User: An aspartate near the C-terminus of Coenzyme PQQ synthesis D, from Bacteroides, sits beside a cluster of hydrophobic side chains. That protein is the target, and the binder is a nanobody.

Target sequence: MFGKSNNKINILDVTPIRRSHISTYIMDDGRVRLGILRFKSKWVNKYFLPKKISPEIKVPLDVHGSEVWKLIDGNRTIRKIIIQLATHFENQVDYEERIVTYLYQLKKDQLIDFLSAR

Starting nanobody: QVQLQESGGGLVQAGGSLRLSCAASGRTLGDYRIGWFRQAPGKEREFVATVRWSDGSTVYADFVKGRFTLSRDNAKNMVYLQMNSLKPEDTAVYYCGAGKLWYYSPRPSRYDYWGQGTQVTVSS

A model of the two together, with the target as the first chain:
């Protein structure tokens, strides 16, 4: 593909990574639930939230989103994630585009970042 | 592609109730979330509530505080927003939005299809 600054970067060669303030919980059924701190300051979450309010906002992922999330490790390109999930999606038509769309959605919601080509 | 049509808006006194409906047409909604958003003049579109079509699970904005209830009728492809204990601050155009999402998002830009909106006016 083309160079980095003035050429299009193929999105499949981007490496997604989880944002550091996102906690990952694996539920009994294998689905993922994300925990997002309500405030960036640990002191505010610990000392100033009402006791009834969790310091984390819970974001459950569905089955497909969970399987993709488990492969987001900062070391795996989107291309590799798609290849590794071919069996899970049974090579359904357009599953590759759907994964890319999902990752872009997660980035826009600040749950992940994209690392440049390695 | 999904087409959405809101109905049920109107004028109501503070403390009253309204039931909004969102009719969805098109293909199966299995991967979709259907959400209600509202927009007062001069403000950005604000999240109210969303339901995941596949299992009926719901998320509400904090300001709702149990006053609104979101439900779906799977057979009719309908989503309902029951709004109780209405306040003048609830006055807005209410929009139904649909997005293909594997997670909860309150952001309007995650929803790809929108209805035309229905006006809710709450008088004091």
């Amino acid at each position: 593909m083309f160079g980095k600054s003035n050429n299009k970067i193929n999105i499949l060669d981007v490496t997604p990574i989880r944002r550091s303030h996102i906690s990952t919980y694996i539920m009994d059924d294998g689905r993922v639930r994300l925990g997002i701190l309500r405030f960036k300051s640990k002191w505010v979450n610990k000392y100033f939230l009402p006791k009834k309010i969790s310091p984390e906002i819970k974001v459950p992922l569905d089955v497909h989103g969970s399987e993709v999330w488990k492969l987001i490790d900062g070391n795996r390109t989107i291309r590799k994630i798609i290849i590794q999930l071919a069996t899970h999606f049974e090579n359904q038509v357009d599953y590759e585009e759907r994964i890319v769309t999902y990752l872009y959605q997660l980035k826009k919601d600040q749950l992940i970042d994209f690392l440049s080509a390695r | 592609q999904v087409q959405l049509q809101e109905s049920g808006g109107g004028l109501v006194q503070a403390g009253g109730s309204l039931r909004l409906s969102c009719a969805a047409s098109g293909r199966t909604l299995g991967d979709y979330r259907i959400g209600w958003f509202r927009q007062a003049p001069g403000k950005e579109r604000e999240f109210v509530a969303t339901v995941r079509w596949s299992d009926g699970s719901t998320v509400y904005a904090d300001f709702v505080k149990g006053r609104f209830t979101l439900s779906r009728d799977n057979a009719k492809n309908m989503v309902y927003l029951q709004m109780n204990s209405l306040k003048p601050e609830d006055t807005a155009v209410y929009y139904c939005g649909a997005g293909k999402l594997w997670y909860y998002s309150p952001r309007p830009s995650r929803y790809d299809y929108w209805g035309q909106g229905t006006q809710v006016t709450v008088s004091s």

How do they meet?

Reply: All structures and binding effects here are computed, not measured. Numbering is sequential along each chain, with no antibody scheme.

The aspartate is the target's D109, and the binder's CDR3 surrounds it with Y103, S105, R107 and R110. Nearby, the binder's W102 lies against the target's D62, H64, G65, F89, R98 and Y102. Each design is compared with the reference, the best so far, which is initially the starting nanobody.

User: What is the expected binding outcome of S105L relative to the reference?

Reply: Likely much impaired. The binder's S105 hydrogen-bonds to the target's D109, and with leucine there is no reliable model of the complex. A bulky, nonpolar side chain is probably a poor substitute for a small hydroxyl beside a carboxylate.

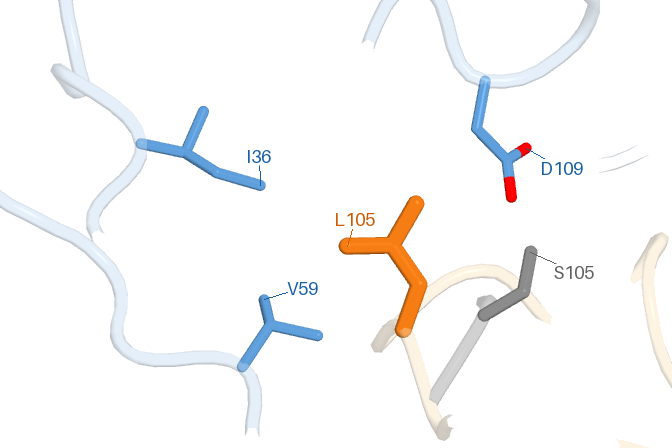
S105L near the target's I36, V59 and D109, with the old side chain gray, the new one orange and target residues blue. Here and below, any dashes link polar atoms that lie close in one sampled model; the description keeps to bonds found in a majority of the models.

User: How would Y103W change engagement with the target?

Reply: It is predicted to weaken it sharply. The binder's Y103 nestles among the target's V59, L61, Y102, Q105, L106, D109 and L111, hydrogen-bonding to D109 and the Q105 backbone. Tryptophan yields no convincing placement, perhaps because it is larger and lacks the hydroxyl.

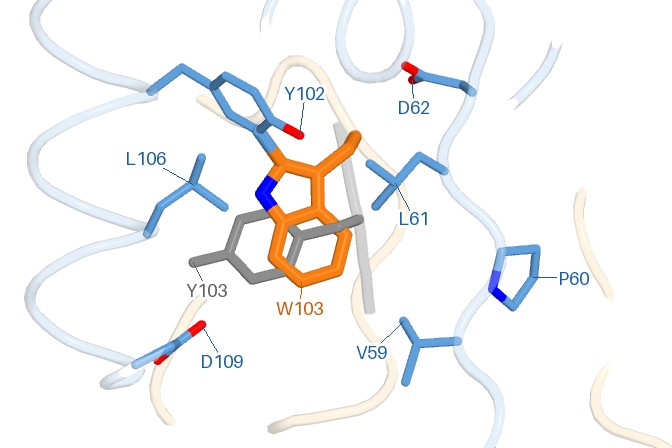
Y103W among the target's V59, L61, Y102, L106 and D109.

User: Would D55Q be worth keeping?

Reply: No, predicted binding declines steeply, and the binding mode becomes uncertain. The binder's D55, in CDR2, only grazes the target's R31. Its negative charge may help near that arginine, but so faint a contact doesn't explain the size of the loss.

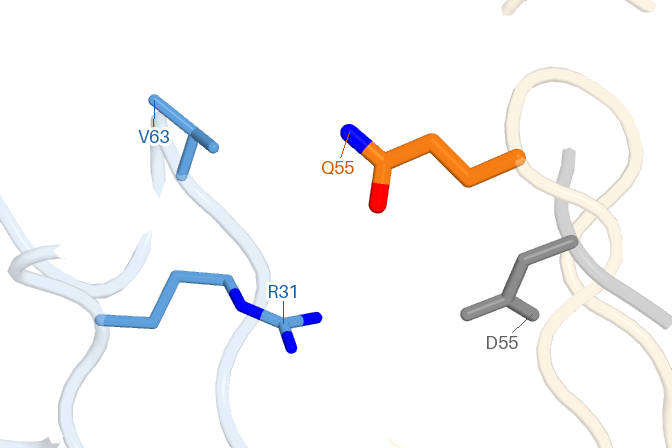
D55Q near the target's R31 and V63.

User: Quick check on R110M: gain, loss or wash?

Reply: A predicted gain. The binder's R110 forms a salt bridge with the target's D109, but also brings positive charge close to the target's K108. Methionine gives up both the attraction and the repulsion while still resting on Q105, K108 and D109 of the target. A long, neutral chain seems to suit this surface of mixed charge. This design becomes the reference.

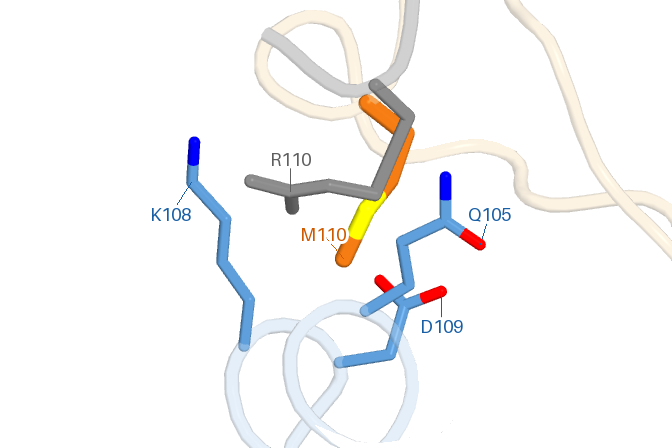
R110M against the target's Q105, K108 and D109.

User: Is R33Q+R107S harmful or helpful to the complex?

Reply: Harmful, in the prediction. In CDR1, the binder's R33 loses its salt bridge with the target's D62, and glutamine finds no lasting partner. In CDR3, R107 gives up a salt bridge with the target's D109 and a hydrogen bond to the K108 backbone, leaving serine just brushing D109. New contacts with the target's P60 apparently don't compensate. Either mutation could be responsible.

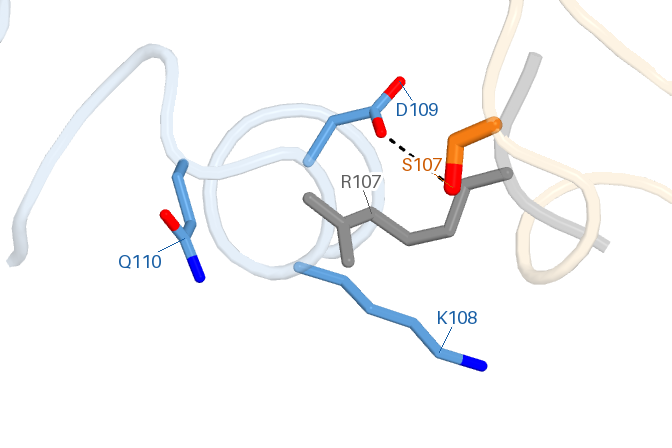
R107S beside the target's K108, D109 and Q110.

User: What outcome is expected for R33K+M110F?

Reply: Likely far poorer than the reference, with no dependable bound arrangement. Lysine keeps the charge of the binder's R33 but may not reach the target's D62 as well. Phenylalanine puts a rigid ring where flexible M110 lies along the target's Q105, K108 and D109. The two effects can't be separated.

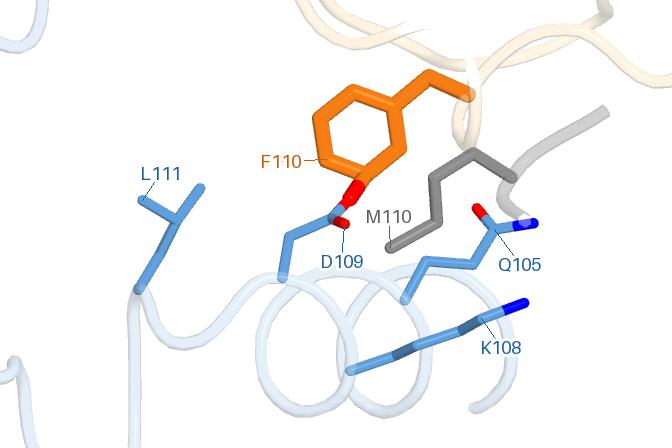
M110F near the target's Q105, K108, D109 and L111.

User: How would Y104W+S105Y affect engagement?

Reply: Modelled engagement weakens greatly, and no trustworthy complex emerges. In the reference, the binder's Y104 skims the target's V59 and P60, while S105 hydrogen-bonds to the target's D109. Both side chains grow, so crowding is plausible. That would agree with S105L, though the tryptophan may contribute.

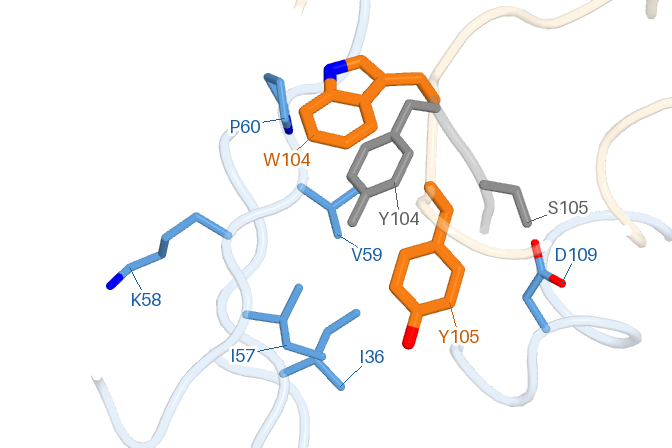
Y104W+S105Y near the target's I57, V59, P60 and D109.

User: If R52Y were adopted, would it be worth keeping?

Reply: No, binding is expected to decline. In this reference the binder's R52, in CDR2, both leans on the target's D62 and forms a salt bridge with it. Tyrosine keeps only the packing. The binder gains a salt bridge from D55 to the target's R31 and a hydrogen bond from S109 to the target's K108, yet pairing charges with D62 seems to matter more.

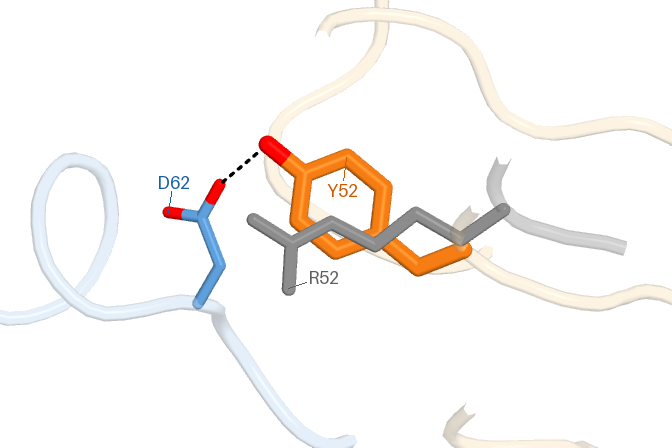
R52Y beside the target's D62.

User: R52T+S109I: gain, loss or wash?

Reply: A large predicted loss, with the nanobody's position left unresolved. Threonine cannot reproduce the salt bridge from the binder's R52 to the target's D62. The binder's S109 has a backbone hydrogen bond to the target's K108, which isoleucine could keep in principle, although its branching might disturb the loop. Neither mutation can be singled out.

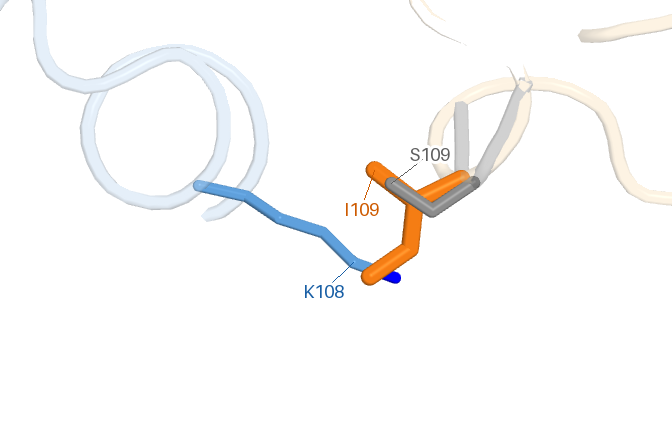
R52T+S109I laid onto the earlier design's pose, showing S109I near the target's K108.

User: Does K100Q+R107N harm or help the complex?

Reply: It is predicted to help. The binder's K100 holds a positive charge near the target's R98. Glutamine removes that repulsion, keeps the backbone hydrogen bond to the target's Q105, and adds packing and a backbone hydrogen bond with R98. The binder's N107 trades arginine's broader contacts, including the salt bridge, for a hydrogen bond to the target's D109.

Neutral polar groups appear to suit both places, but the credit belongs to the pair. Both mutations join R110M in the new reference.

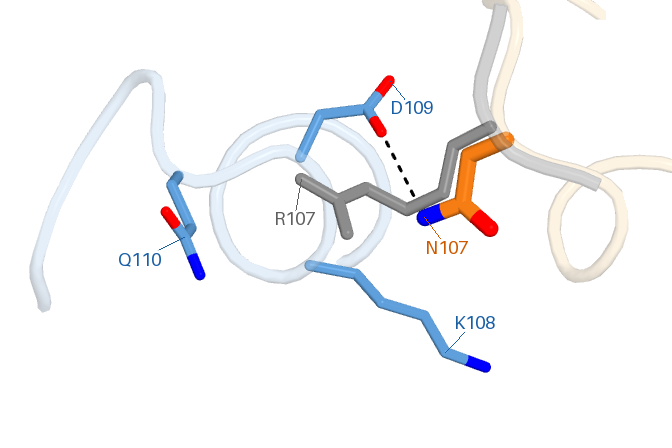
R107N beside the target's K108, D109 and Q110.

User: What is expected of Y103F relative to that reference?

Reply: Binding is likely much impaired, and the model settles on no credible complex. Phenylalanine keeps the ring and removes only the hydroxyl. This suggests that the hydrogen bonds from the binder's Y103 to the target's D109 and Q105 backbone anchor the ring in its hydrophobic pocket.

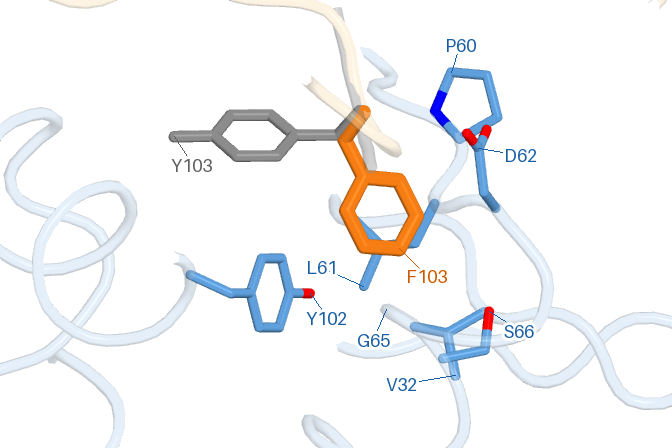
Y103F laid onto the earlier design's pose, near the target's P60, L61, D62 and Y102.

User: How would Q100D+M110R change engagement?

Reply: It weakens predicted engagement. The binder's D100 keeps its backbone hydrogen bonds and forms a salt bridge with the target's R98, while the restored R110 pairs with the target's D109. However, the binder's D31 loses its own salt bridge with R98, so the aspartates may compete for one partner. Arginine's return may also cost something, given the earlier result for R110M alone.

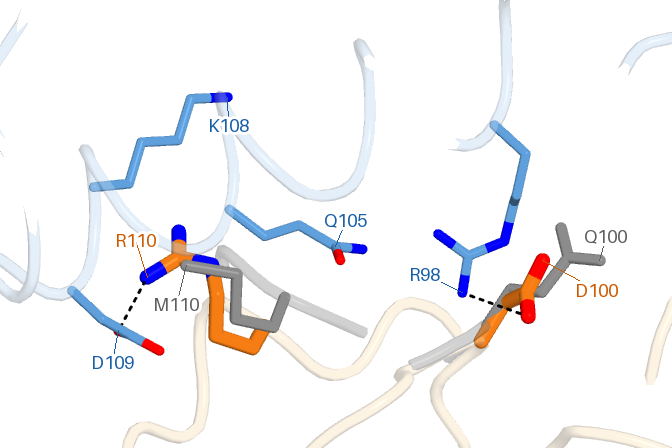
Q100D+M110R near the target's R98, Q105, K108 and D109.

User: Would Y103L be worth adopting?

Reply: No, computed binding falls a long way, leaving no clear docking position. Leucine is hydrophobic like the target's V59, L61, L106 and L111, but it is shorter than tyrosine and cannot hydrogen-bond to the target's D109. Hydrophobicity alone seems insufficient.

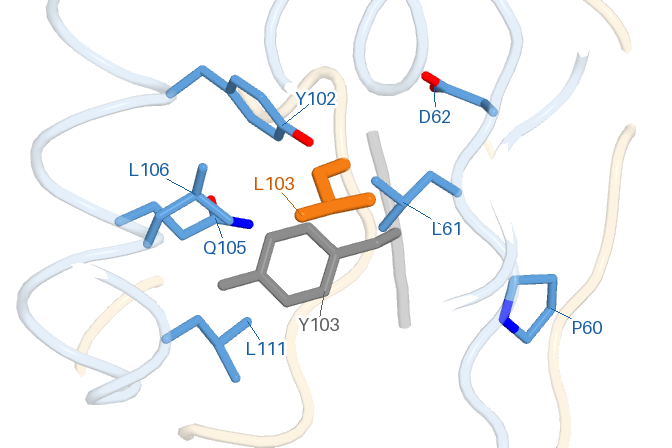
Y103L among the target's L61, Y102, Q105, L106 and L111.

User: Quick check on R52S+Y103S: gain, loss or wash?

Reply: A heavy loss in the prediction, and the nanobody shifts on the target. The binder's S52 hardly reaches the target's D62, and S103 exchanges tyrosine's pocket contacts for a hydrogen bond to the target's Y102. The binder's D31 and Q100 lose their bonds to the target's R98. New contacts, including a salt bridge from the binder's R27 to the target's E97, apparently cannot offset these losses.

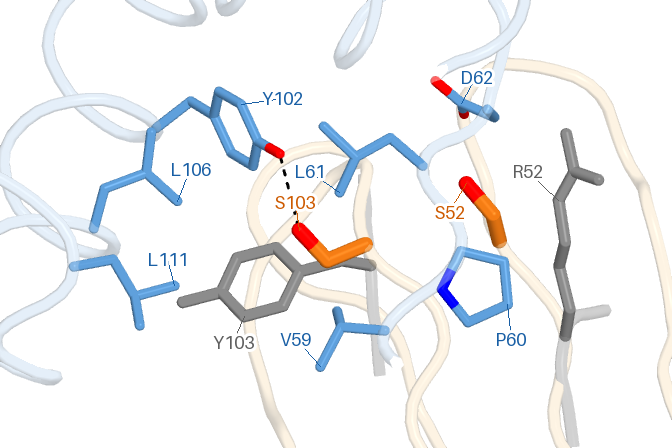
R52S+Y103S near the target's V59, L61, D62, Y102 and L106.

User: Is Y104T harmful or helpful?

Reply: Helpful, as modelled. The binder's Y104 rests on the target's V59, whereas threonine only just meets it, and the binder's W102 gains packing against the target's D62. A smaller side chain may let the loop settle better, though the contacts explain little of the gain. Y104T is carried into the reference.

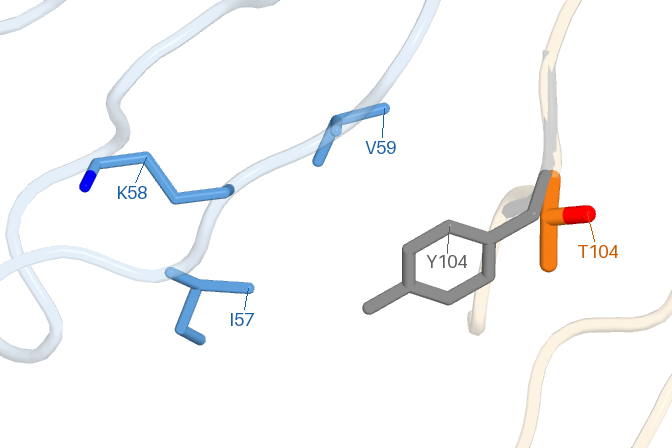
Y104T near the target's I57, K58 and V59.

User: What is the expected outcome of Y103L with T104 now beside it?

Reply: Likely far below the reference, again without a believable complex. The binder's Y103 still fills the pocket and bonds to the target's D109 and Q105 backbone, and the smaller neighbor doesn't appear to make leucine an acceptable replacement.

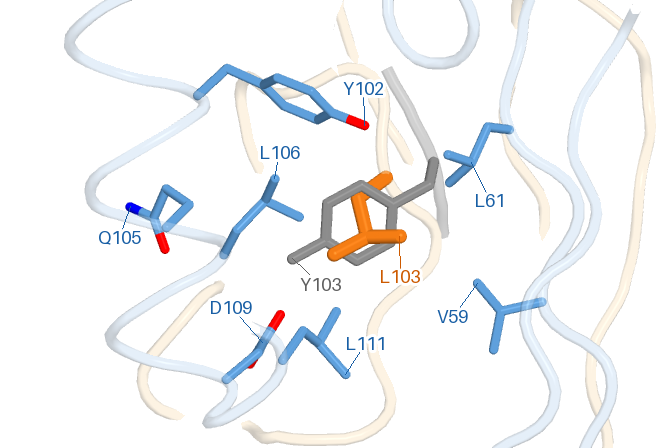
Y103L among the target's V59, L61, Y102, L106, D109 and L111.

User: How would Y103S alone change engagement?

Reply: It is expected to weaken it severely, and no well-defined complex results. Serine has a hydroxyl, but probably cannot span the distance to the target's D109 or fill the space between L61, Y102 and L106 of the target. The position seems to need ring and hydroxyl together.

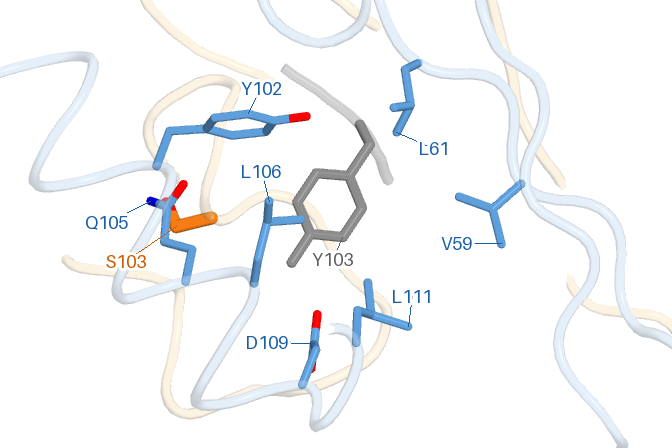
Y103S laid onto the earlier design's pose, among the target's L61, Y102, Q105, L106 and D109.

User: Which design is best overall?

Reply: The one carrying K100Q+Y104T+R107N+R110M. Its predicted binding is far better than the starting nanobody's, and its interface is modelled with confidence.

Final sequence: QVQLQESGGGLVQAGGSLRLSCAASGRTLGDYRIGWFRQAPGKEREFVATVRWSDGSTVYADFVKGRFTLSRDNAKNMVYLQMNSLKPEDTAVYYCGAGQLWYTSPNPSMYDYWGQGTQVTVSS

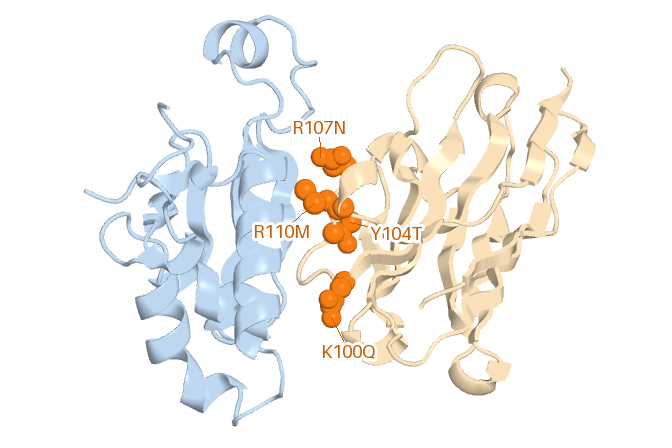
The final complex, with the target pale blue, the binder pale orange and side chains that differ from the start as orange spheres.

User: What does this target want from a binder?

Reply: The predictions favor a CDR3 built around W102 and Y103. The binder's W102, which is never varied, covers the target's H64, G65, F89, R98, I99 and Y102 and bonds backbone to backbone with its D62. Position 103 needs tyrosine, apparently to fill the hydrophobic pocket while hydrogen-bonding to the target's D109.

Around that core, they favor neutral binder side chains: small S105 and polar N107 bonding to the target's D109, flexible M110 along its Q105 and K108, Q100 against its R98, and a compact threonine at 104. Salt bridges are favored outside CDR3, with the binder's R33 and R52 on the target's D62, the binder's D31 on the target's R98, and the framework's own D62 on the target's R38.

They argue against replacing the binder's Y103, R52 or D55, adding bulk at 105, or placing positive charge beside the target's R98 and K108. An extra salt bridge is not in itself a reason to expect tighter binding.